Researcher: The target is bacterial thioredoxin: MVQLTRENFDEEVTEAVGRVLVDFWGPGCGPCRVMESVLEAVAARHPEVKVAQLDVAEHPDIAWAFRIVSVPTLLLFRDGVPVGEIVGAVPASRVEKLLAAA

The starting nanobody, numbered sequentially along its chain, is: QVQLQESGGGLVQAGGSLRLSCAASGTLSSINLMGWYRQAPGKEREFVAAIFSNGIPLYADSVKGRFTISRDNAKNTVYLQMNSLKPEDTAVYYCAVIAADPETGEKYEYWGQGTQVTVSS

Structure prediction before any mutation:
Amino acid sequence: MVQLTRENFDEEVTEAVGRVLVDFWGPGCGPCRVMESVLEAVAARHPEVKVAQLDVAEHPDIAWAFRIVSVPTLLLFRDGVPVGEIVGAVPASRVEKLLAAA
Amino acid sequence: QVQLQESGGGLVQAGGSLRLSCAASGTLSSINLMGWYRQAPGKEREFVAAIFSNGIPLYADSVKGRFTISRDNAKNTVYLQMNSLKPEDTAVYYCAVIAADPETGEKYEYWGQGTQVTVSS
């Protein structure tokens, strides 16, 4: 999975063509580790979707800009525009449903 | 619909401490992010600290180790304990909250009026 920073966020997400699935996570968050495992499985099944992560403790300005009010939060971008959101850790089937709707 | 009431600013000597408080009233979703920004004269507003409703804190690098953010979810109140204050911490400190409308799911921001913190050398 792609690790997002201030330096690469625009290239990897806002300027990217297609779907990008971004996991907003924070240290000390048990559900965030669960969601990471779910996303590894989803990424293996969907090579056409870029799956990326952002540490909200290292990049609080980006988390605020996207109005992240809880971790983990999953945002789906299409052609640089947020088009879907999941708050909290969820099973892979819920993430698959989000991808299918976009 | 959410009102923010800030308190705790003032004048303090370098090396001293202050504790800011901000209470949110009105209808506020239990899942929210509360925090603080500051603005010094002639500078842009900058992030200081925030805390998720589950207690995970975020800090700007300039305040890590000196400031501690905490919250009381029963009172919808966020606190900023500021220790080892420096003259460069002098600014107006603004309380900020991001919350979702429980009926529509839309997210919104609320800002306090600001409280002055002045650190003399």

Modeller: Every structure and binding effect discussed here is computed, not measured.

Researcher: With A96V and I98E, is binding to the target tightened or loosened?

Modeller: Greatly loosened, the predictions say. In the parent, the best design so far, CDR3 residues Ala96 and Ile98 lie against the target's helical Trp64, and Ile98 also meets target Arg67 and Val69. The candidate has no reliable pose, so its contacts are unknown. Burying a charged glutamate on this greasy patch could be costly, as could crowding from valine.

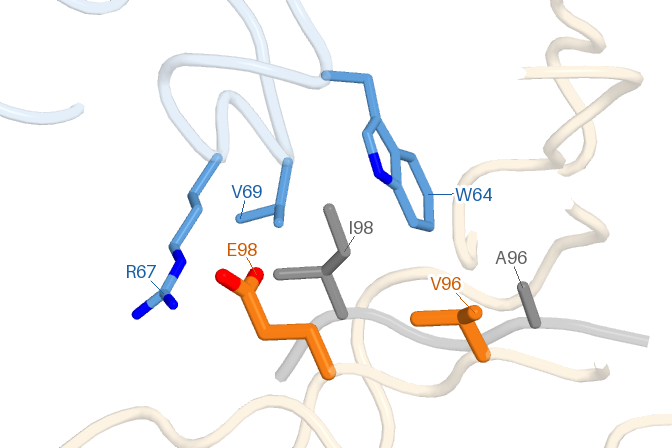
Edits I98E and A96V near target Trp64, Arg67 and Val69, with old side chains gray, new ones orange and target residues blue. Here and below, any dashes link polar atoms that lie close in one sampled model; only those that persist from model to model count as bonds in the text.

Researcher: How do L33W and I98V change affinity?

Modeller: They are predicted to lower it sharply. Trp33 in CDR1 still touches target Trp64, and Val98 keeps isoleucine's partners. Binder Trp111 joins in at Trp64, but binder Glu109 loses its hydrogen bond there. A bulkier residue and a smaller one may together distort the fit around that ring.

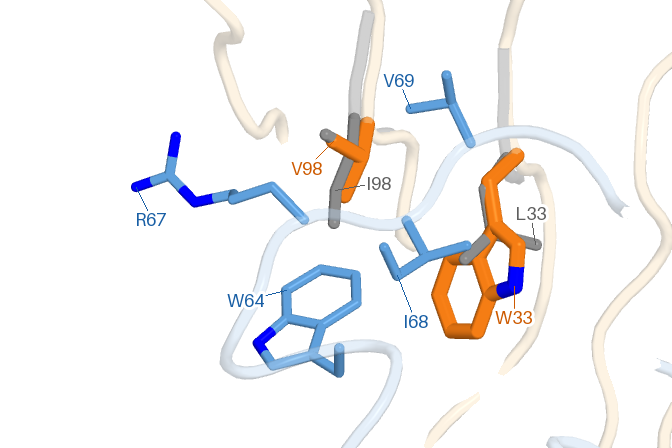
I98V and L33W beside target Trp64, Arg67 and Val69.

Researcher: Should I prioritize F52Q with K107R?

Modeller: No, predicted binding falls. Phe52 in CDR2 covers target Val56, Val69, Ser70 and Val71. Glutamine hydrogen-bonds to the Val71 backbone but gives up packing with Val56 and Val71, plausibly a poor trade on a nonpolar surface. In CDR3, Arg107 preserves lysine's backbone hydrogen bond to target Arg67 and salt bridge to target Glu85.

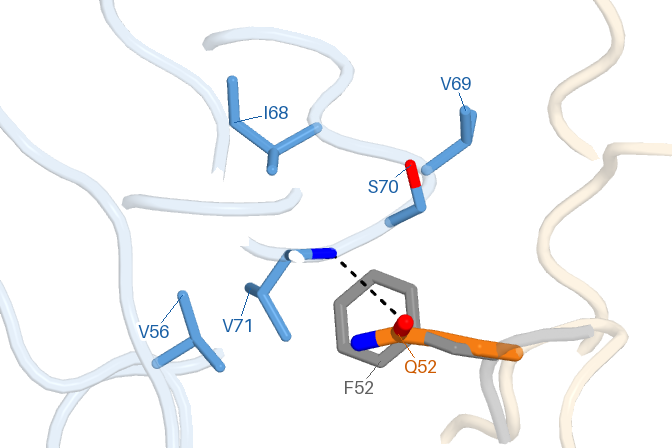
F52Q among target Val56, Val69, Ser70 and Val71.

Researcher: Characterise the binding outcome of I56M with A100R.

Modeller: Improved binding is predicted, and this becomes the parent. In CDR2, Ile56 touches target Cys29, whereas the longer, flexible methionine settles against target Gly26 and Val71. In CDR3, Ala100 has no lasting contact, while arginine lies along target Val69 and Val87 and pairs its charge with Glu85. Binder Leu33 also gains Val69. Either edit could account for the gain.

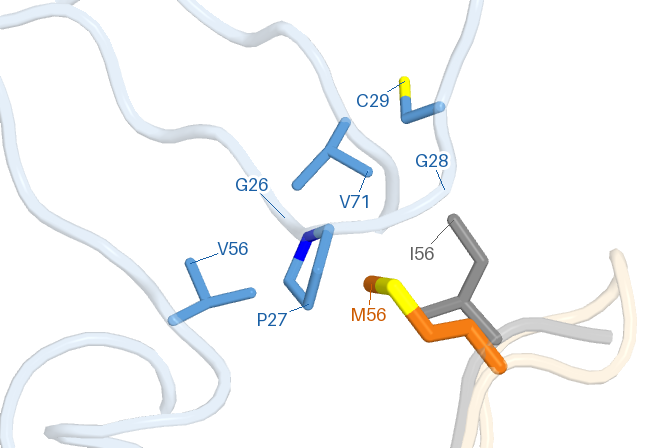
I56M near target Gly26, Cys29 and Val71.

Researcher: Is the interaction likely to be reinforced by L33M and M56I?

Modeller: No, it is predicted to be undermined. Met33 keeps target Trp64 but loses Val69, and Ile56 returns to target Cys29, leaving Gly26 and Val71. Both edits uncover nonpolar surface, and a new contact between binder Trp111 and Trp64 apparently does not compensate.

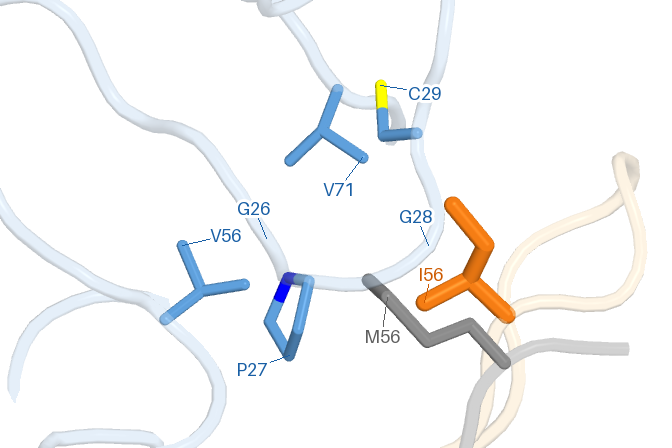
M56I near target Gly26, Cys29 and Val71.

Researcher: With F52V and A99Y, is binding tightened or loosened?

Modeller: Loosened, by the look of the predictions. The short Val52 retains target Val69 but no longer reaches Val56 or Ser70. Binder Ser53 and Asn54 gain hydrogen bonds to the target backbone at Val69 and Val71, which seem not to replace that packing. In CDR3, Ala99 only grazes Val69, and tyrosine finds no stable partner.

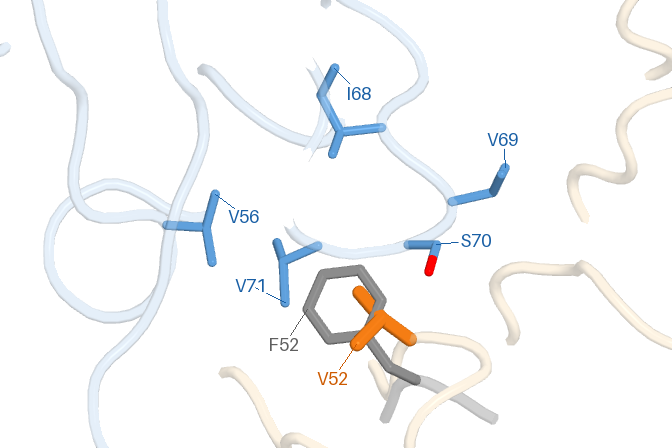
F52V beside target Val56, Val69 and Ser70.

Researcher: How do F52M and A99L change affinity?

Modeller: They are expected to raise it, so both pass into the parent. Met52 keeps target Val69 and Ser70 and exchanges Val56 for Val71. A long, pliable nonpolar chain may follow this target loop well. Leu99 makes no persistent target contact, though an indirect contribution through the shape of CDR3 remains possible.

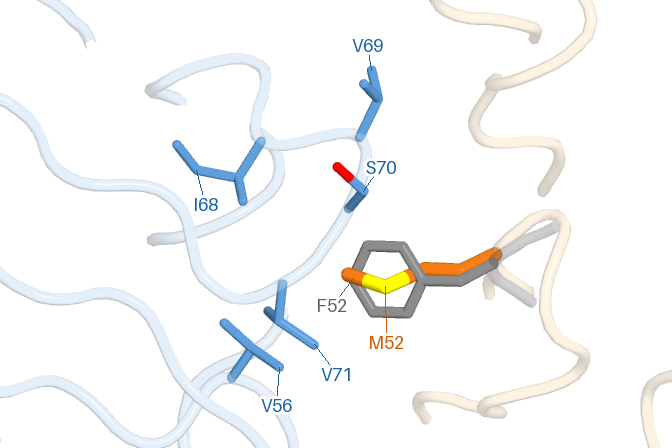
F52M among target Val56, Val69, Ser70 and Val71.

Researcher: Should I prioritize I31Y with L58W?

Modeller: No, predicted binding falls steeply. Leu58 in CDR2 nestles against target Val56, Ala57 and Pro60, where a loop enters a helix. Tryptophan loses Ala57 and reaches Ala63, perhaps because it is too large for the same seat. In CDR1, Ile31 merely brushes target Val69 and Ser70, while tyrosine rests on Ser70.

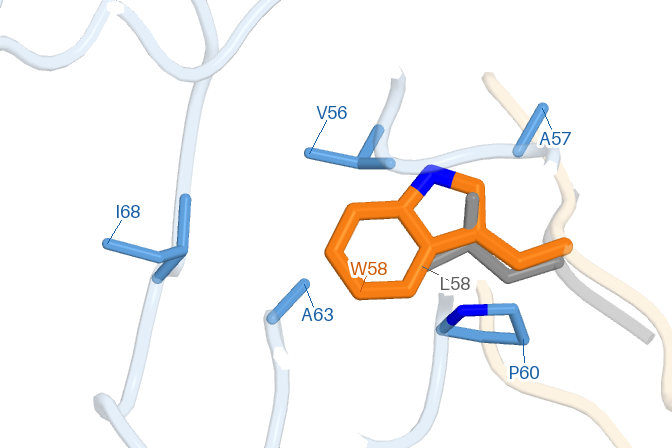
L58W near target Val56, Ala57, Pro60 and Ala63.

Researcher: Characterise the outcome of M52F with R100A.

Modeller: Predicted binding is about unchanged, and the parent stays. Phe52 trades target Val71 for Val56, and binder Met56 also loses Val71. Ala100 gives up target Val87 and the Glu85 salt bridge and only skims Val69, which binder Asn32 now contacts. That salt bridge therefore looks dispensable here, and phenylalanine workable, although opposing effects could cancel.

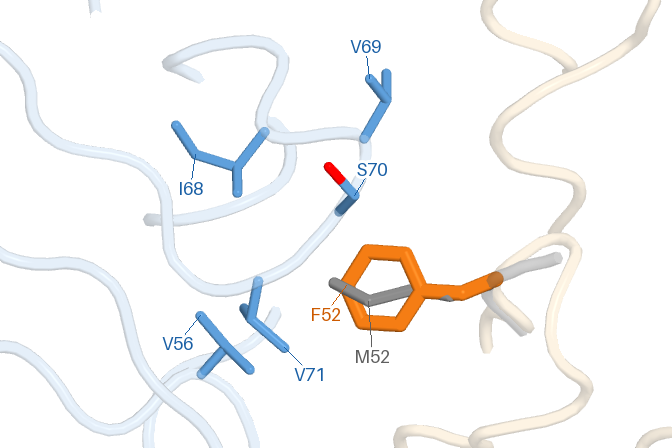
M52F among target Val56, Val69, Ser70 and Val71.

Researcher: Is the interaction likely to be reinforced by N32A and L33I?

Modeller: No, it is predicted to stay much as it is. In CDR1, Ala32 sits against target Val69, which asparagine scarcely meets, and Ile33 keeps leucine's contacts with target Trp64 and Val69. Binder Met52 loses Val71, and binder Arg100 loses Glu85 and Val87. A similar-sized aliphatic residue seems acceptable at position 33. The parent is retained.

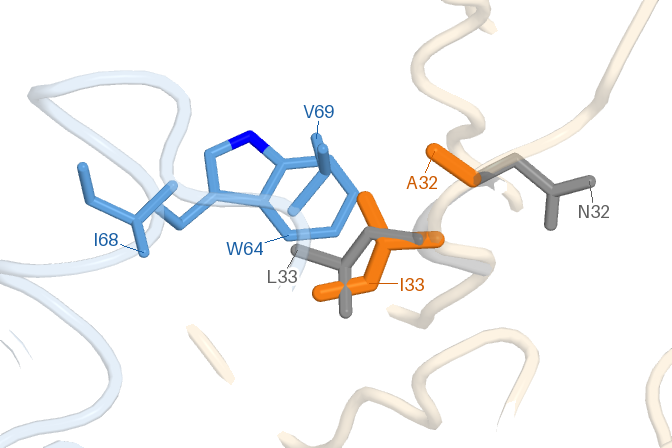
L33I and N32A beside target Trp64 and Val69.

Researcher: With M52R and M56I, is binding tightened or loosened?

Modeller: Much loosened, according to the predictions. Arg52 holds only target Val69, losing Ser70 and Val71, while Ile56 leaves target Gly26 and Val71 without finding another partner. Both methionines' cover over Val71 is gone, and a positive charge probably suits this nonpolar stretch poorly.

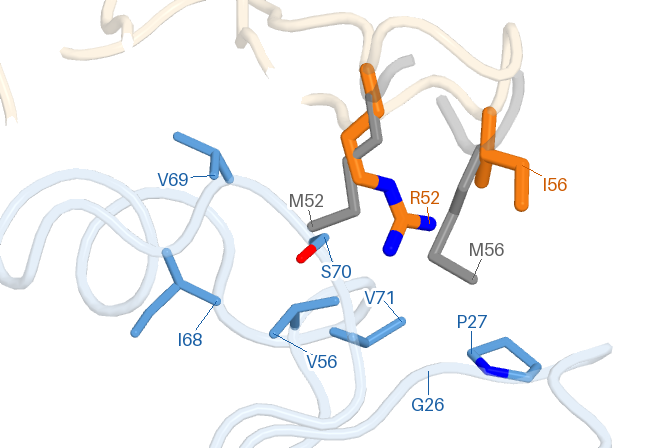
M52R and M56I near target Gly26, Val69, Ser70 and Val71.

Researcher: How do L58V and Y59E change affinity?

Modeller: They are predicted to lower it greatly. Val58 keeps target Val56 and Pro60 but falls short of Ala57. Its CDR2 neighbour at position 59 hardly meets Pro60 as either tyrosine or glutamate. Binder Ile31 gains target Val69, and binder Tyr37 hydrogen-bonds to target Trp64. Leucine's reach may matter, though the added charge on an acidic target could also hurt.

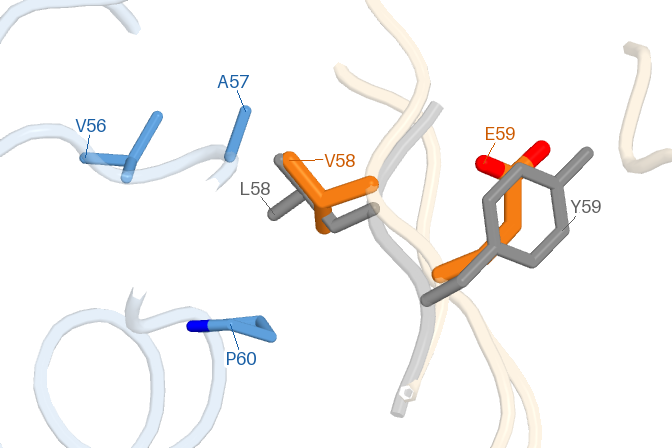
L58V and Y59E beside target Val56, Ala57 and Pro60.

Researcher: Should I prioritize I31V with L58P?

Modeller: No, a large fall in binding is predicted. Pro58 keeps only target Pro60, abandoning Val56 and Ala57. Proline also lacks a backbone NH and may disturb the binder's strand. Val31 gains a firmer contact with target Val69, binder Met52 picks up target Val56 and Ile68, and binder Ser53 bonds to the Val69 backbone, apparently without making up the loss.

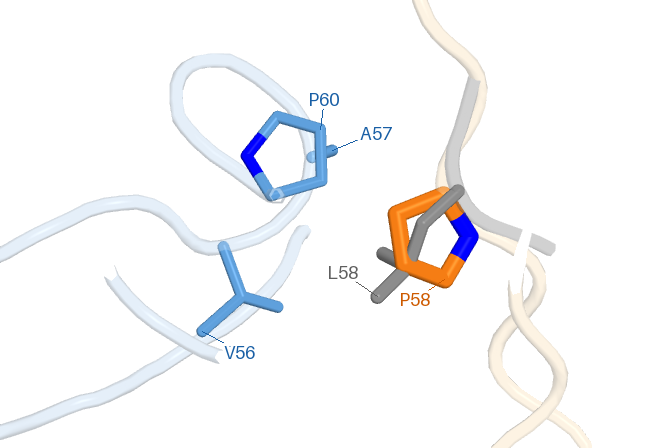
L58P beside target Val56, Ala57 and Pro60.

Researcher: Characterise the outcome of L58P with E109D.

Modeller: Severely impaired binding is predicted. Pro58 again touches only target Pro60, while the shorter Asp109 in CDR3 preserves the salt bridge to target Arg67. New contacts from binder Asn32, Phe47 and Met52 bring no rescue. Four different candidates replacing Leu58 have now lost Ala57 and fared far worse, suggesting that leucine's shape matters.

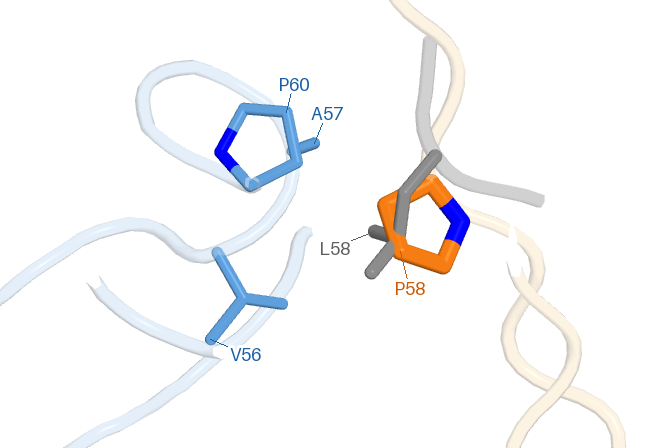
L58P near target Val56, Ala57 and Pro60.

Researcher: Is the interaction likely to be reinforced by I31S and M34W?

Modeller: Yes, it is predicted to be reinforced, and this is the new parent. The contacts do not explain why. Ile31 brushes target Val69 and Ser70, and serine brushes only Val69. Met34 in CDR1 grazes target Trp64, and tryptophan has no consistent target contact. Serine may suit an exposed spot, or tryptophan may brace the nanobody's core, but both ideas are conjecture.

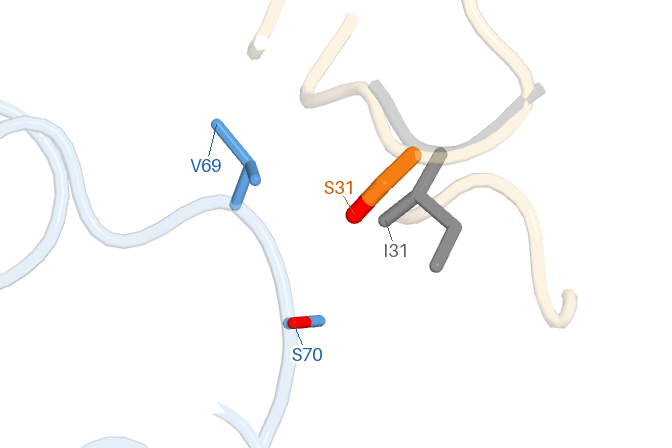
I31S near target Val69 and Ser70.

Researcher: With L33I and I98V, is binding tightened or loosened?

Modeller: Strongly loosened, in the predictions. Ile33 still meets target Trp64 and Val69, and Val98 still meets those and Arg67, while binder Met52 adds target Val56 and Ile68. The partners alone do not explain the drop. Since L33I was tolerated alongside N32A in an earlier parent, suspicion falls on I98V, whose missing methyl group may leave slack.

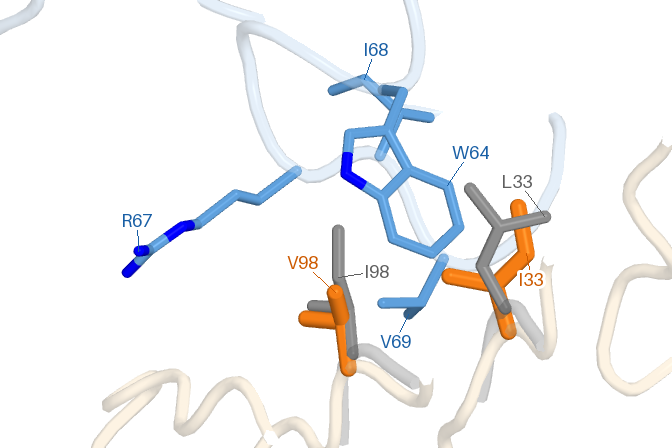
I98V and L33I beside target Trp64, Arg67 and Val69.

Researcher: How do M52F and M56I change affinity?

Modeller: They lower predicted affinity. Phe52 keeps methionine's partners and adds target Val56, but Ile56 loses target Gly26 and only just reaches Val71. Binder Leu33 also loses target Val69. M52F was tolerated alongside R100A, whereas every candidate with M56I has fallen behind its parent, so losing Met56 is the likelier cause.

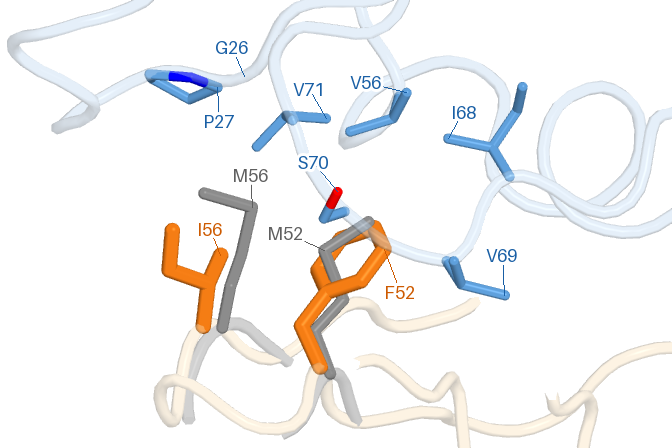
M52F and M56I near target Gly26, Val56, Val69 and Val71.

Researcher: Should I prioritize L33Y with I98M?

Modeller: No, predicted binding falls heavily. Tyr33 and Met98 keep their predecessors' partners, and binder Lys107 gains a backbone hydrogen bond to target Arg67. However, binder Ala50 and Ala96 both lose target Trp64. The new side chains may push that ring out of its snug position.

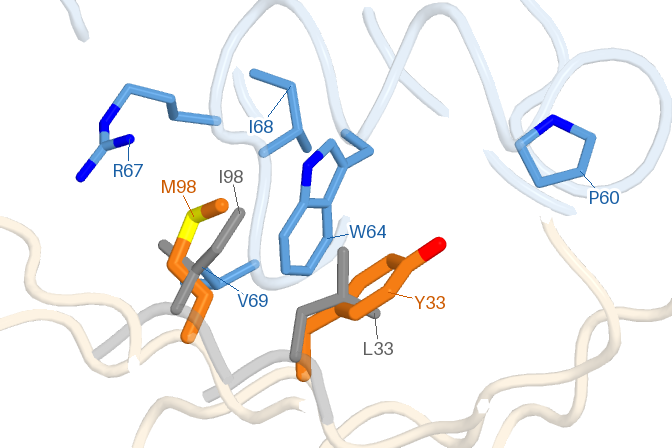
I98M and L33Y around target Trp64, Arg67 and Val69.

Researcher: Which design is best overall, and what does this target want?

Modeller: The best carries I31S, M34W, F52M, I56M, A99L and A100R. It is predicted to bind far better than the start, with a confidently modelled interface.

Its sequence is: QVQLQESGGGLVQAGGSLRLSCAASGTLSSSNLWGWYRQAPGKEREFVAAIMSNGMPLYADSVKGRFTISRDNAKNTVYLQMNSLKPEDTAVYYCAVILRDPETGEKYEYWGQGTQVTVSS

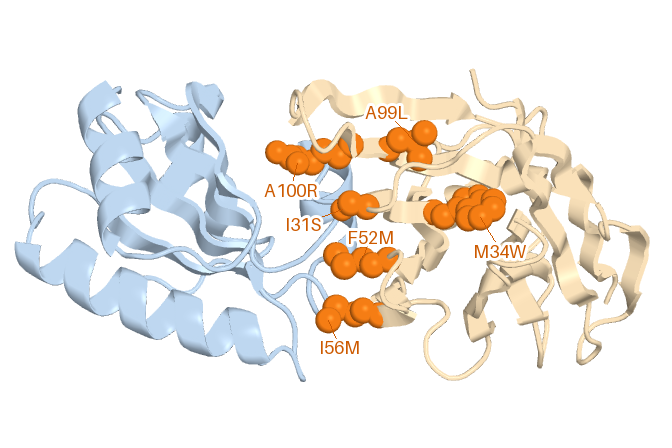
The whole final complex, with the target pale blue, the binder pale orange and side chains that differ from the start as orange spheres.

The predictions favor closely fitted nonpolar side chains. Binder Leu33, Tyr37, Ala50, Ala96 and Ile98 surround target Trp64. Keep isoleucine at 98 and leucine, or perhaps isoleucine, at 33. Keep Leu58 against target Val56, Ala57 and Pro60, with binder Phe47 also on Pro60. Target Val69 to Val71 suits methionine or phenylalanine at binder position 52, and methionine at 56 reaches target Gly26 and Val71.

Around this core, binder Lys107 and Arg100 pair with target Glu85, and binder Glu109 with target Arg67, though the Arg100 bridge seems optional. Ser31, Trp34 and Leu99 come with predicted gains but have no clear contact role.

The predictions argue against aromatics at 33, replacing Ile98 or Leu58, small or polar residues at 52, and isoleucine at 56. Because every candidate pairs two edits, these preferences are inferences, firmest where the same pattern recurs with different partners.